# Tuning a minibinder against an EthD domain protein

The target is an EthD domain-containing protein from Pseudomonadota, possibly one domain of a longer chain.

Target sequence: MIKRISLLYKKDGMSVEEFRAHWRNVHAPIASRMPELRSYVQQDVVTELGLLGAGMAVDELPDGIAELTYDDEATSKASLASPEGKAAVADLKNFCRTLRTYVVTVRPIL

The binding site combines a helical stretch of the target, from K77 to N94, with strand residues such as R4, L68 and L99, and with H27 and M34. The binder is a helical miniprotein of 75 residues.

Starting binder: SEAVNLTDEQKMMVVAAVSTYVDSGGDAAAEAYLRDILADVGLEDSEDAIEWYKSLSPEEQEALYEAFIDKFGGV

The two are predicted to dock like this:
């Protein structure tokens, strides 16, 4: 099981409310159609807490964090390369100026 | 074409932006995004990038898009 964790950065000049509305009401229905997607979670960033430690540059705060869950990395690539995946990627330009994505493995503790 | 001189990473970004623009039928948000990507990679001419994209075989277009997904992909 792997996840794609995307940090989303809203377009300049877009309000947080407009960003969240497009993400929930327009993007989510598009992204939910991607094949082989086991779960899809949208997470609104409420508060950034301070850094615990020294020597690290503070990155720009994302406006949202998306979590997509797949059986494996090959499945996630095929899902995003599908027509539905291409539609989801294409919609990003309507509310995001950029994003950063991590591919992670999961170790459940509870 | 100036797009031929791009690095592999730059080609991935341009292919994703051009394919989005072409598939949308040239919508304004897709055009703005394409211009931003072209500026980042040092290109000025969107028509040149589109012609370069169209000169690629469907297999080459898909391979670059999949490489874009591998390197940057998220929704």
């Amino acid at each position: 099981m792997i996840k794609r964790i995307s940090l989303l950065y809203k377009k300049d000049g877009m309000s947080v409310e407009e960003f969240r509305a497009h993400w929930r009401n327009v993007h989510a229905p598009i992204a939910s159609r991607m094949p082989e997607l086991r779960s899809y979670v949208q997470q609104d960033v409420v508060t950034e807490l301070g850094l615990l430690g020294a020597g690290m540059a503070v990155d720009e705060l994302p406006d949202g964090i998306a979590e997509l869950t797949y059986d494996d990395e090959a499945t996630s690539k095929a899902s995003l390369a599908s027509p539905e995946g291409k539609a989801a990627v294409a919609d990003l330009k309507n509310f995001c100026r950029t994003l950063r994505t991590y591919v992670v493995t999961v170790r459940p503790i509870l | 074409s100036e797009a031929v001189n791009l690095t592999d990473e730059q080609k991935m970004m341009v292919v994703a932006a051009v394919s989005t623009y072409v598939d949308s039928g040239g919508d304004a948000a897709a055009e703005a995004y394409l211009r931003d990507i072209l500026a980042d990679v040092g290109l000025e001419d969107s028509e040149d990038a589109i012609e370069w994209y169209k000169s690629l075989s469907p297999e080459e277009q898909e391979a670059l898009y999949e490489a874009f997904i591998d390197k940057f992909g998220g929704v």

Every structure and binding change described here is a computational prediction, not an experimental observation. Each step mutates the template, meaning the best design so far, and is judged against it. Mutations are always in the binder, and target residues are labelled as such.

## Step 1: Y65→L

Y65, in binder helix 4, rests against target K86. Once Y65→L is made, the binder is predicted to grip about as tightly as the template, which stays as it is.

Leucine keeps that contact and adds target A81. Elsewhere, binder D23 gains a salt bridge to target K86 while binder D27 loses one to target K93, so gains and losses may cancel.

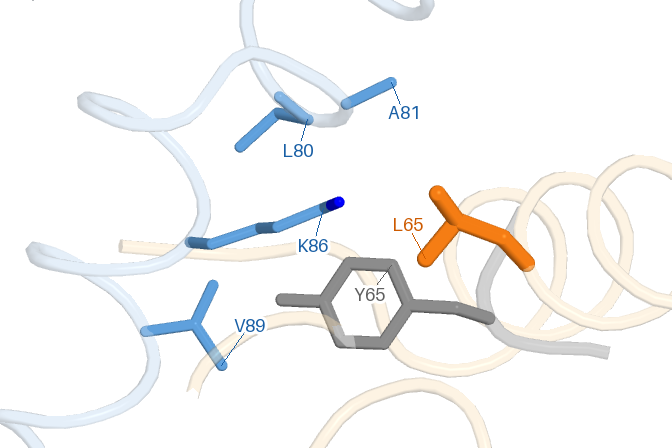
Y65→L near target L80, A81, K86 and V89, with the old side chain gray, the new one orange and target residues blue. These views use one predicted model apiece and draw its polar contacts as dashes; the description keeps to bonds found in a majority of the models.

## Step 2: A29→T + K54→E

A29, in helix 2, touches target K93, while K54, in helix 3, has no steady partner on the target. The predicted call: essentially no effect on binding, so neither mutation is kept.

T29 lies against target A90, and E54 stays out of contact. The salt bridges swap as in step 1, again suggesting an even trade.

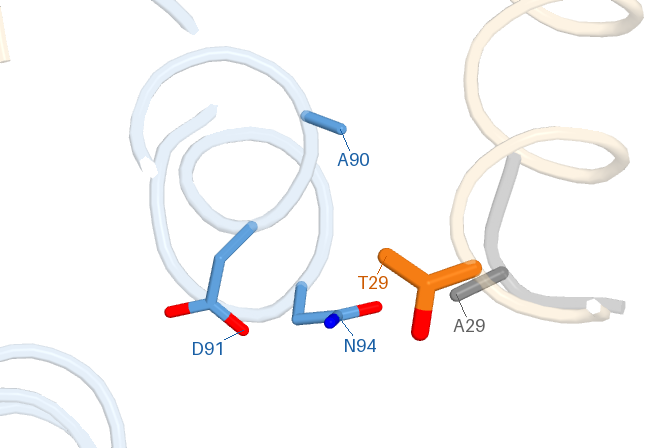
A29→T near target A90, D91 and N94, with the old binder overlaid on the new pose.

## Step 3: G73→Q + G74→Q

Both glycines sit in the binder's tail. The G73 backbone hydrogen-bonds to target R4, and G74 grazes target S6, V89, L92, L99 and T101. Introducing the glutamines greatly decreases predicted affinity, and the template stands.

The variant has no reliable bound structure. A plausible reason is that the tail needs glycine's small size or backbone freedom at one or both positions.

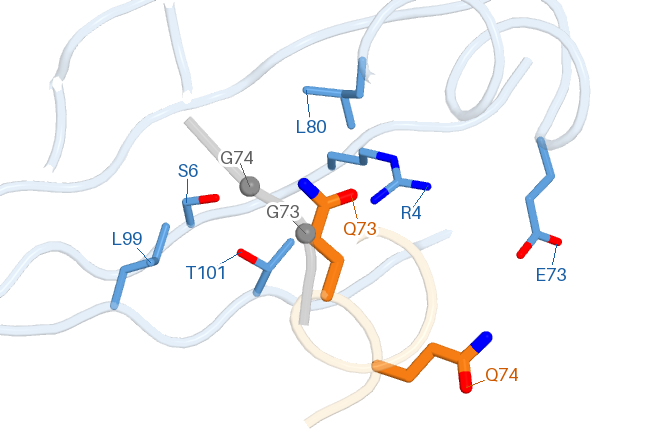
G73→Q + G74→Q overlaid on the template's pose, near target R4, S6, L99 and T101.

## Step 4: T20→W + A30→Q + Y65→V + I69→D

T20, in helix 1, touches target A90 and K93, and A30 shares that lysine. In helix 4, Y65 meets target K86 and I69 meets target L80. With the template as the baseline, this set sharply lowers computed affinity and is dropped.

No dependable pose emerges. Putting a charge against target L80 could be costly, as could the added bulk at binder positions 20 and 30, but the effects cannot be separated.

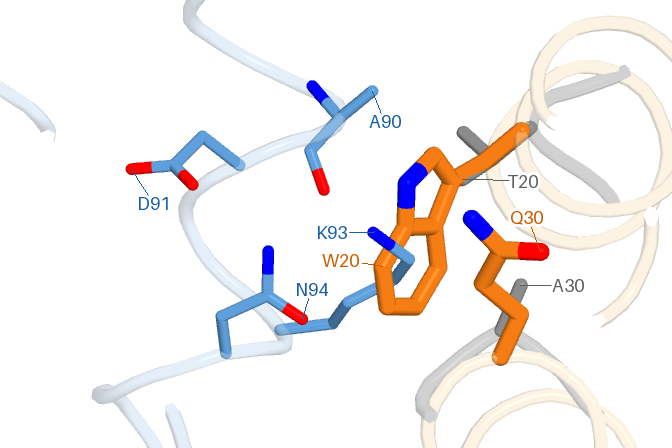
T20→W + A30→Q overlaid on the template's pose, near target A90, D91, K93 and N94.

## Step 5: A30→Y + E62→I + I69→T + G74→R

A30 touches target K93, E62 forms a salt bridge with target K86, I69 leans on target L80, and G74 skims the target's strands. The modelled call: far worse, so the template remains.

The new contacts are uncertain. Losing an ion pair, weakening a hydrophobic contact and crowding two small positions are all possible causes.

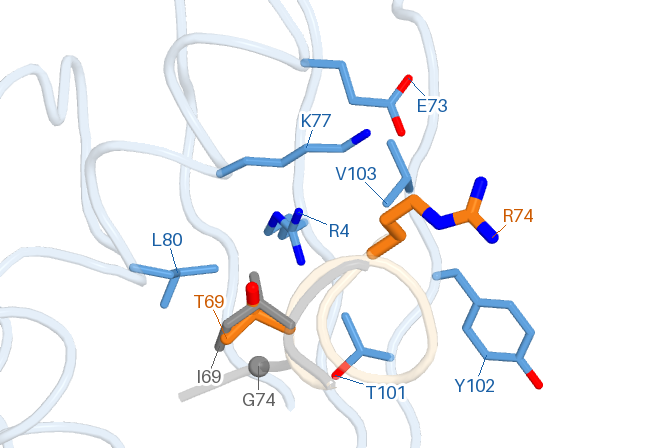
I69→T + G74→R overlaid on the template's pose, near target R4, K77, L80 and T101.

## Step 6: Y65→D + I69→V

These helix 4 residues contact target K86 and L80, respectively. Once both mutations are made, the binder is expected to grip more loosely than the template, and neither is retained.

The variant cannot be placed with confidence. Aspartate might seem a natural partner for lysine, but both substitutions remove nonpolar surface, which may matter more here.

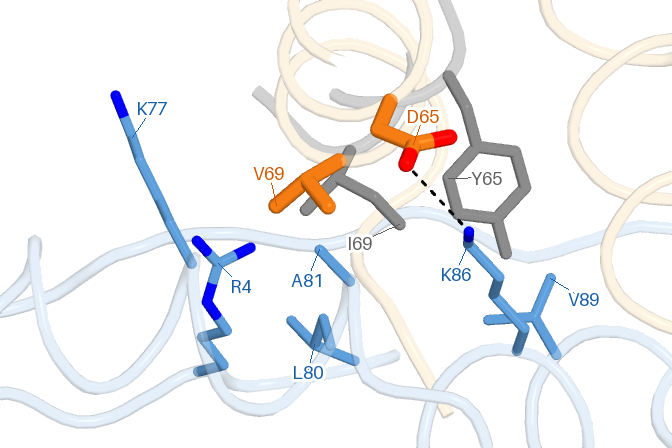
Y65→D + I69→V near target K77, L80, A81 and K86.

## Step 7: Y65→W + V75→T

Y65 touches target K86, and the terminal V75 nestles among target M34, L68, L80, A88 and V89. Introducing the pair leaves predicted affinity about unchanged, and the template is kept.

W65 spans target A81, K86 and V89. T75 hydrogen-bonds to target H27 and touches target M34, A88 and L92. Threonine resembles valine in shape, and finding a partner for its hydroxyl may offset the cost of entering a mostly nonpolar pocket.

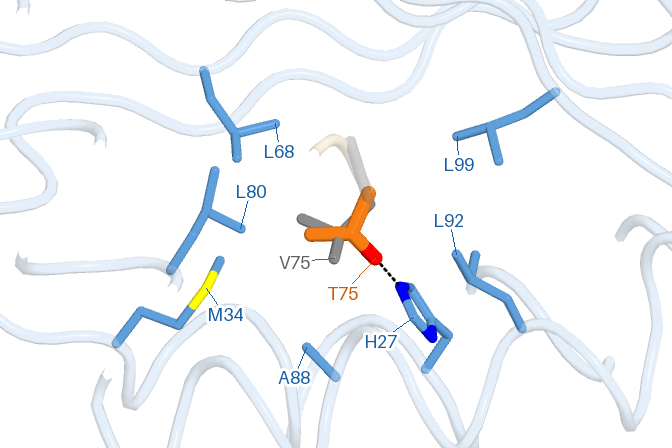
V75→T among target H27, M34, L68, L80, A88 and L92.

## Step 8: E66→L + I69→K

In helix 4, E66 only brushes target A81, whereas I69 sits against target L80. Relative to the template, the pair greatly lowers predicted affinity and is discarded.

There is no trustworthy pose to inspect. A charged lysine facing the target's leucine is the likelier problem, although E66→L may contribute.

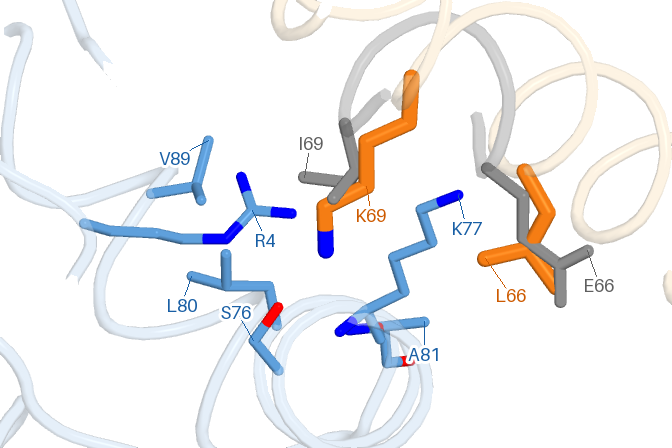
E66→L + I69→K overlaid on the template's pose, near target R4, K77, L80 and A81.

## Step 9: Y33→H + D70→R + G73→K + V75→A

Y33 lies against target K93, D70 pairs with target K77, G73 bonds to target R4, and V75 occupies the pocket. The computed call: far worse, with nothing carried forward.

The binding geometry is unresolved. The new positive charges could repel target K77 and R4, and alanine would probably underfill the pocket.

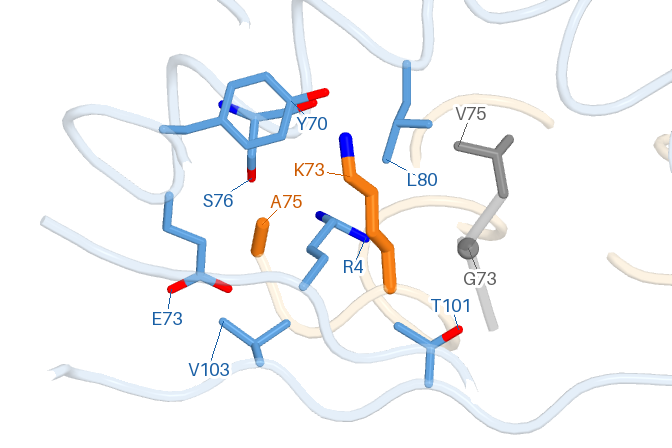
G73→K + V75→A overlaid on the template's pose, near target R4, L80 and T101.

## Step 10: S46→T

S46, in helix 3, makes no lasting contact with the target. With S46→T, the binder is predicted to hold on about as tightly as the template, which is retained.

T46 also stays off the interface, which probably explains the result. Several contacts with target K93 disappear elsewhere and binder Y65 reaches target A81, with little apparent net effect.

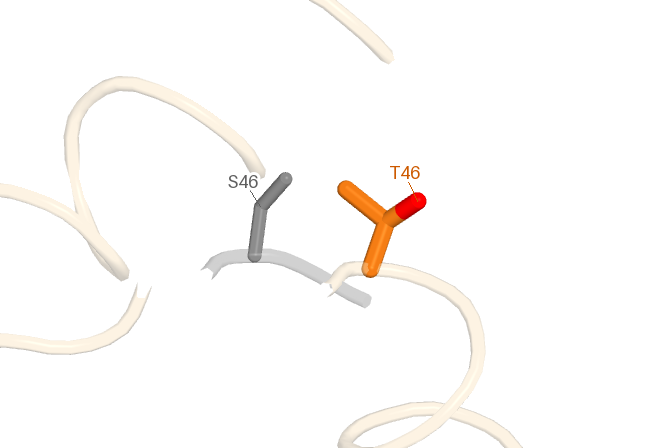
S46→T, with no target residue close enough to draw.

## Step 11: A30→E

A30, in helix 2, sits against target K93. The predicted call on A30→E: it reduces binding, so alanine stays.

No reliable contacts are available to explain the loss. Glutamate may simply be too large or too costly to bury here; a nearby lysine does not guarantee a useful salt bridge.

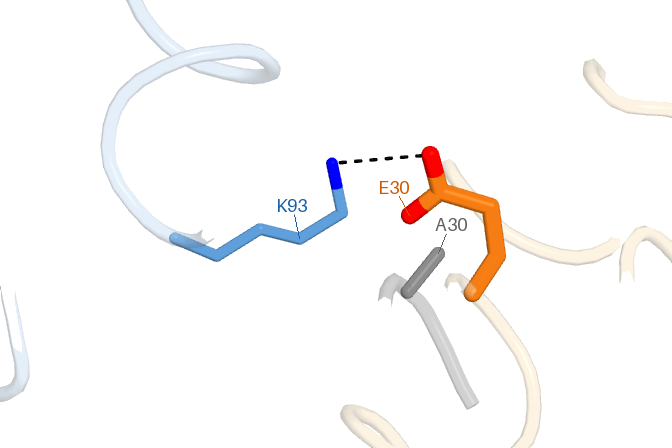
A30→E beside target K93.

## Step 12: I69→E + D70→W + G73→Q + G74→L

I69, D70 and G73 engage target L80, K77 and R4, respectively, and G74 lightly touches the target's strands. Introducing all four mutations sharply decreases modelled affinity, leaving the template in place.

The variant has no convincing pose. It probably disrupts hydrophobic packing, a salt bridge and the tail's fit together, so no single mutation can be blamed.

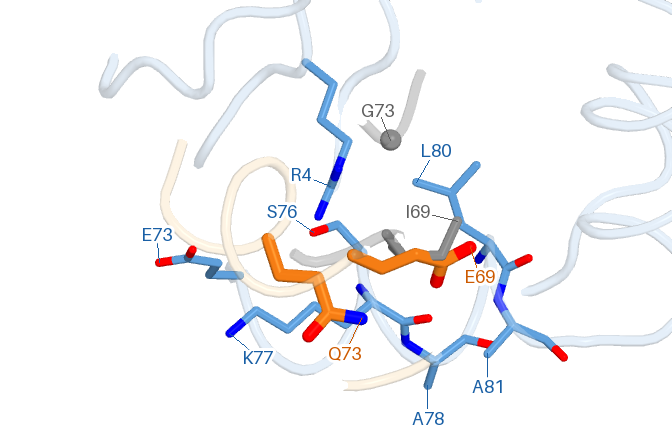
I69→E + G73→Q overlaid on the template's pose, near target R4, K77, L80 and A81.

## Step 13: T20→A + A30→S + A32→N + I37→T

T20 touches target A90 and K93, and A30 touches the same lysine. A32 and I37, in helix 2, have no steady target contact. With the template as the baseline, the set raises predicted affinity, and this variant becomes the template.

N32 hydrogen-bonds to target N94, while A20 and S30 make only glancing contacts. Binder Y33 gains target V89 and A90, and binder D23 replaces E62 as the salt-bridge partner of target K86. Binder D27 and A29 let go of target K93. The new bond and a resettling of helices 1 and 2 may both help, but no mutation is tested alone.

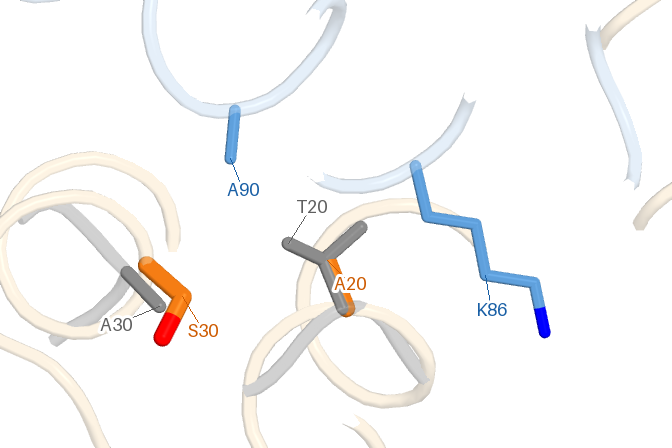
T20→A + A30→S near target K86 and A90, with the old binder overlaid on the new pose.

## Step 14: V15→A + A29→T

V15, in helix 1, has no stable target contact, and A29 now just grazes target A90 and N94. The predicted call: far better, and both mutations join the template.

T29 presses against target A90 and D91 and hydrogen-bonds to target N94, while binder S19 gains a hydrogen bond to target K86. Threonine's methyl and hydroxyl groups seem suited to this mixed surface. A29→T brings no gain in step 2, however, so the benefit may depend on its new neighbours or on A15, which could act indirectly without touching the target.

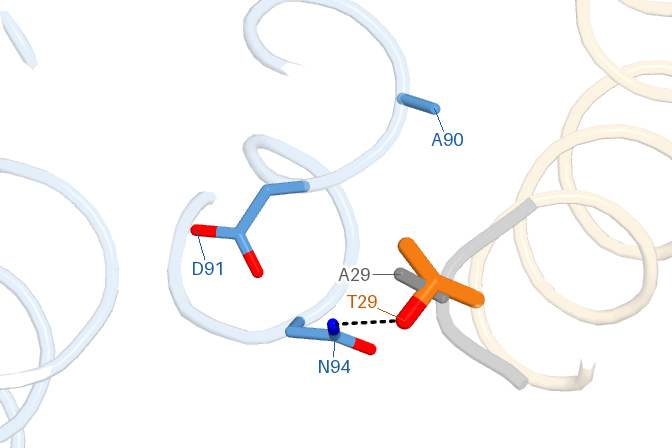
A29→T near target A90, D91 and N94.

## Step 15: Y33→E + D36→W

In helix 2, Y33 covers target V89, A90 and K93, and D36 also touches that lysine. Once both are replaced, the binder is expected to grip far more loosely than the template, so the pair is dropped.

Neither new residue holds a contact. Binder T29 loses its packing and N32 its hydrogen bond, although binder A20 and D40 pick up target A90 and K93. Losing the tyrosine ring probably unseats helix 2, though the tryptophan may share responsibility.

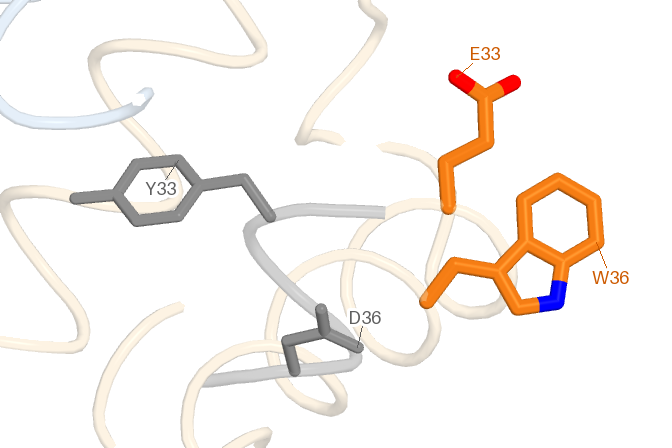
Y33→E + D36→W, with the old binder overlaid on the new pose and no target residue close enough to draw.

## Step 16: D36→N + F68→N + G74→E + V75→F

D36 touches target K93, and F68, in helix 4, touches target V89. G74 skims the target's strands next to V75 in its pocket. The predicted call: binding is greatly reduced, and the template stands.

The pose is too uncertain to read. Asparagine at 68 gives up aromatic surface, while glutamate and phenylalanine may overcrowd the space around the tail.

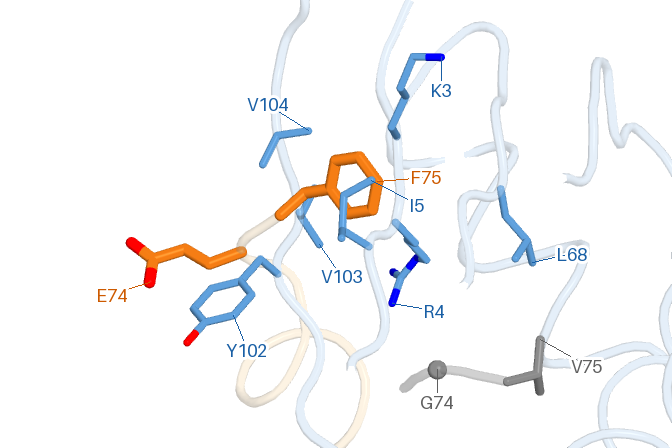
G74→E + V75→F overlaid on the template's pose, near target R4, I5, L68 and V103.

## Step 17: F72→V + G73→K

F72, at the end of helix 4, brushes target T101, and the G73 backbone bonds to target R4. Introducing the pair greatly decreases computed affinity, and neither is kept.

No clear bound arrangement is found. Lysine beside the target's arginine may be unfavourable, but variants with glutamine at 73 also fare badly, so losing glycine could be the common cause.

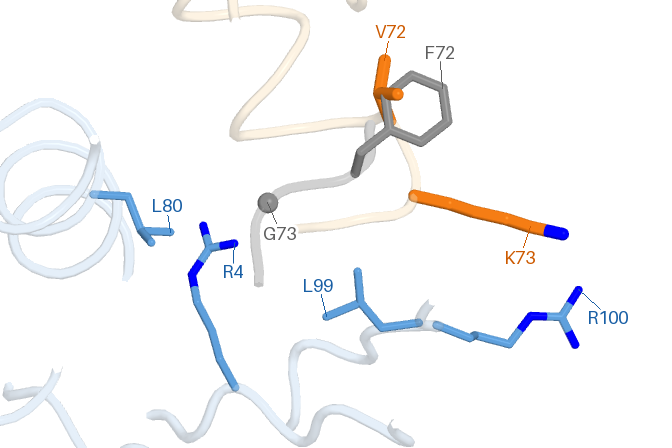
F72→V + G73→K overlaid on the template's pose, near target R4, L80, L99 and R100.

## Step 18: Y65→L

Y65 now hydrogen-bonds to the backbone of target L80 and touches target A81 and K86. Against the current template, Y65→L raises predicted affinity and is carried forward.

L65 keeps only target A81, while binder S19, A20 and D23 close around target K86. Binder N32 loses its bond to target N94. The smaller side chain may leave that lysine free to settle against helix 1. The same mutation is neutral in step 1, so its value depends on the surrounding sequence.

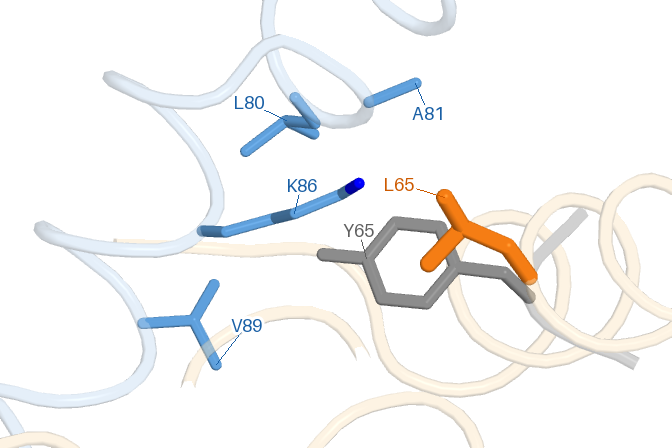
Y65→L near target L80, A81, K86 and V89.

## Step 19: A28→E

A28, in helix 2, has no persistent contact with the target. The modelled call: no real difference, so the template is unchanged.

E28 finds no target partner either, which is probably why the added charge matters little.

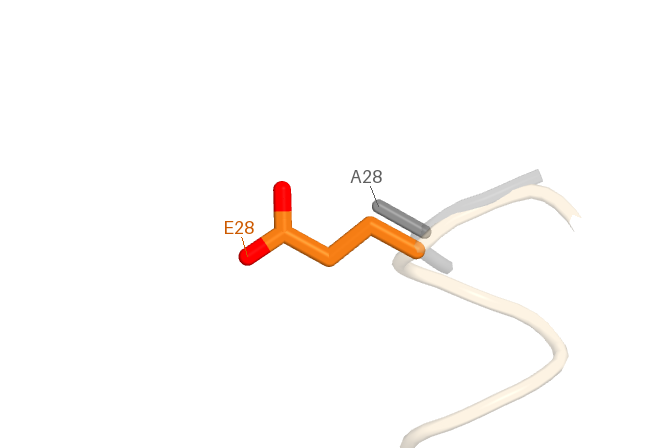
A28→E, with no target residue near enough to show.

## What this target wants from a binder

The best design is the one from step 18, predicted to bind far better than the start. It carries V15→A + T20→A + A29→T + A30→S + A32→N + I37→T + Y65→L, and its interface is modelled with confidence.

Final binder: SEAVNLTDEQKMMVAAAVSAYVDSGGDATSENYLRDTLADVGLEDSEDAIEWYKSLSPEEQEALLEAFIDKFGGV

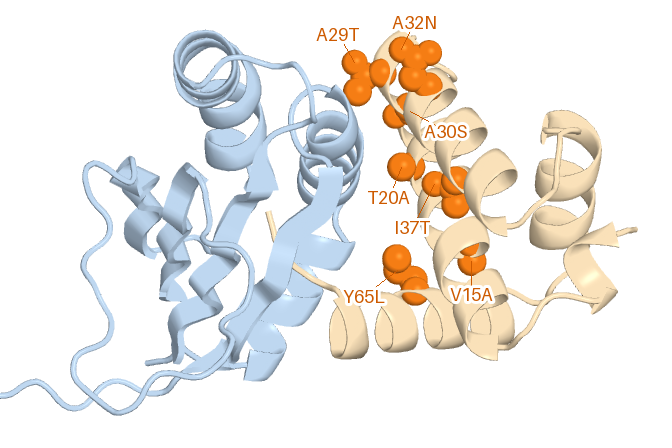
The final complex, with the target pale blue, the binder pale orange and side chains that differ from the start as orange spheres.

The predictions favor a slim tail: glycines at 73 and 74, with the G73 backbone bonding to target R4, and a valine-sized residue at 75. V75 fills the pocket of target M34, L68, L80, A88 and V89, and its backbone bonds to target H27. Along helix 4, they favor nonpolar side chains, with L65 on target A81, F68 on target V89 and I69 on target L80, flanked by an acidic D70 for target K77.

On helices 1 and 2, the favored arrangement surrounds target K86 with a hydrogen-bonding S19, a small A20 and an acidic D23. Binder T29 meets target A90 and D91, the aromatic Y33 covers target V89, A90 and K93, and binder D40 pairs with that lysine.

The predictions disfavor glutamate at binder position 30. They also disfavor variants that replace the tail glycines, make position 69 polar or charged, or remove the tyrosine at 33, although those lessons come from combined mutations and are less certain for any one position.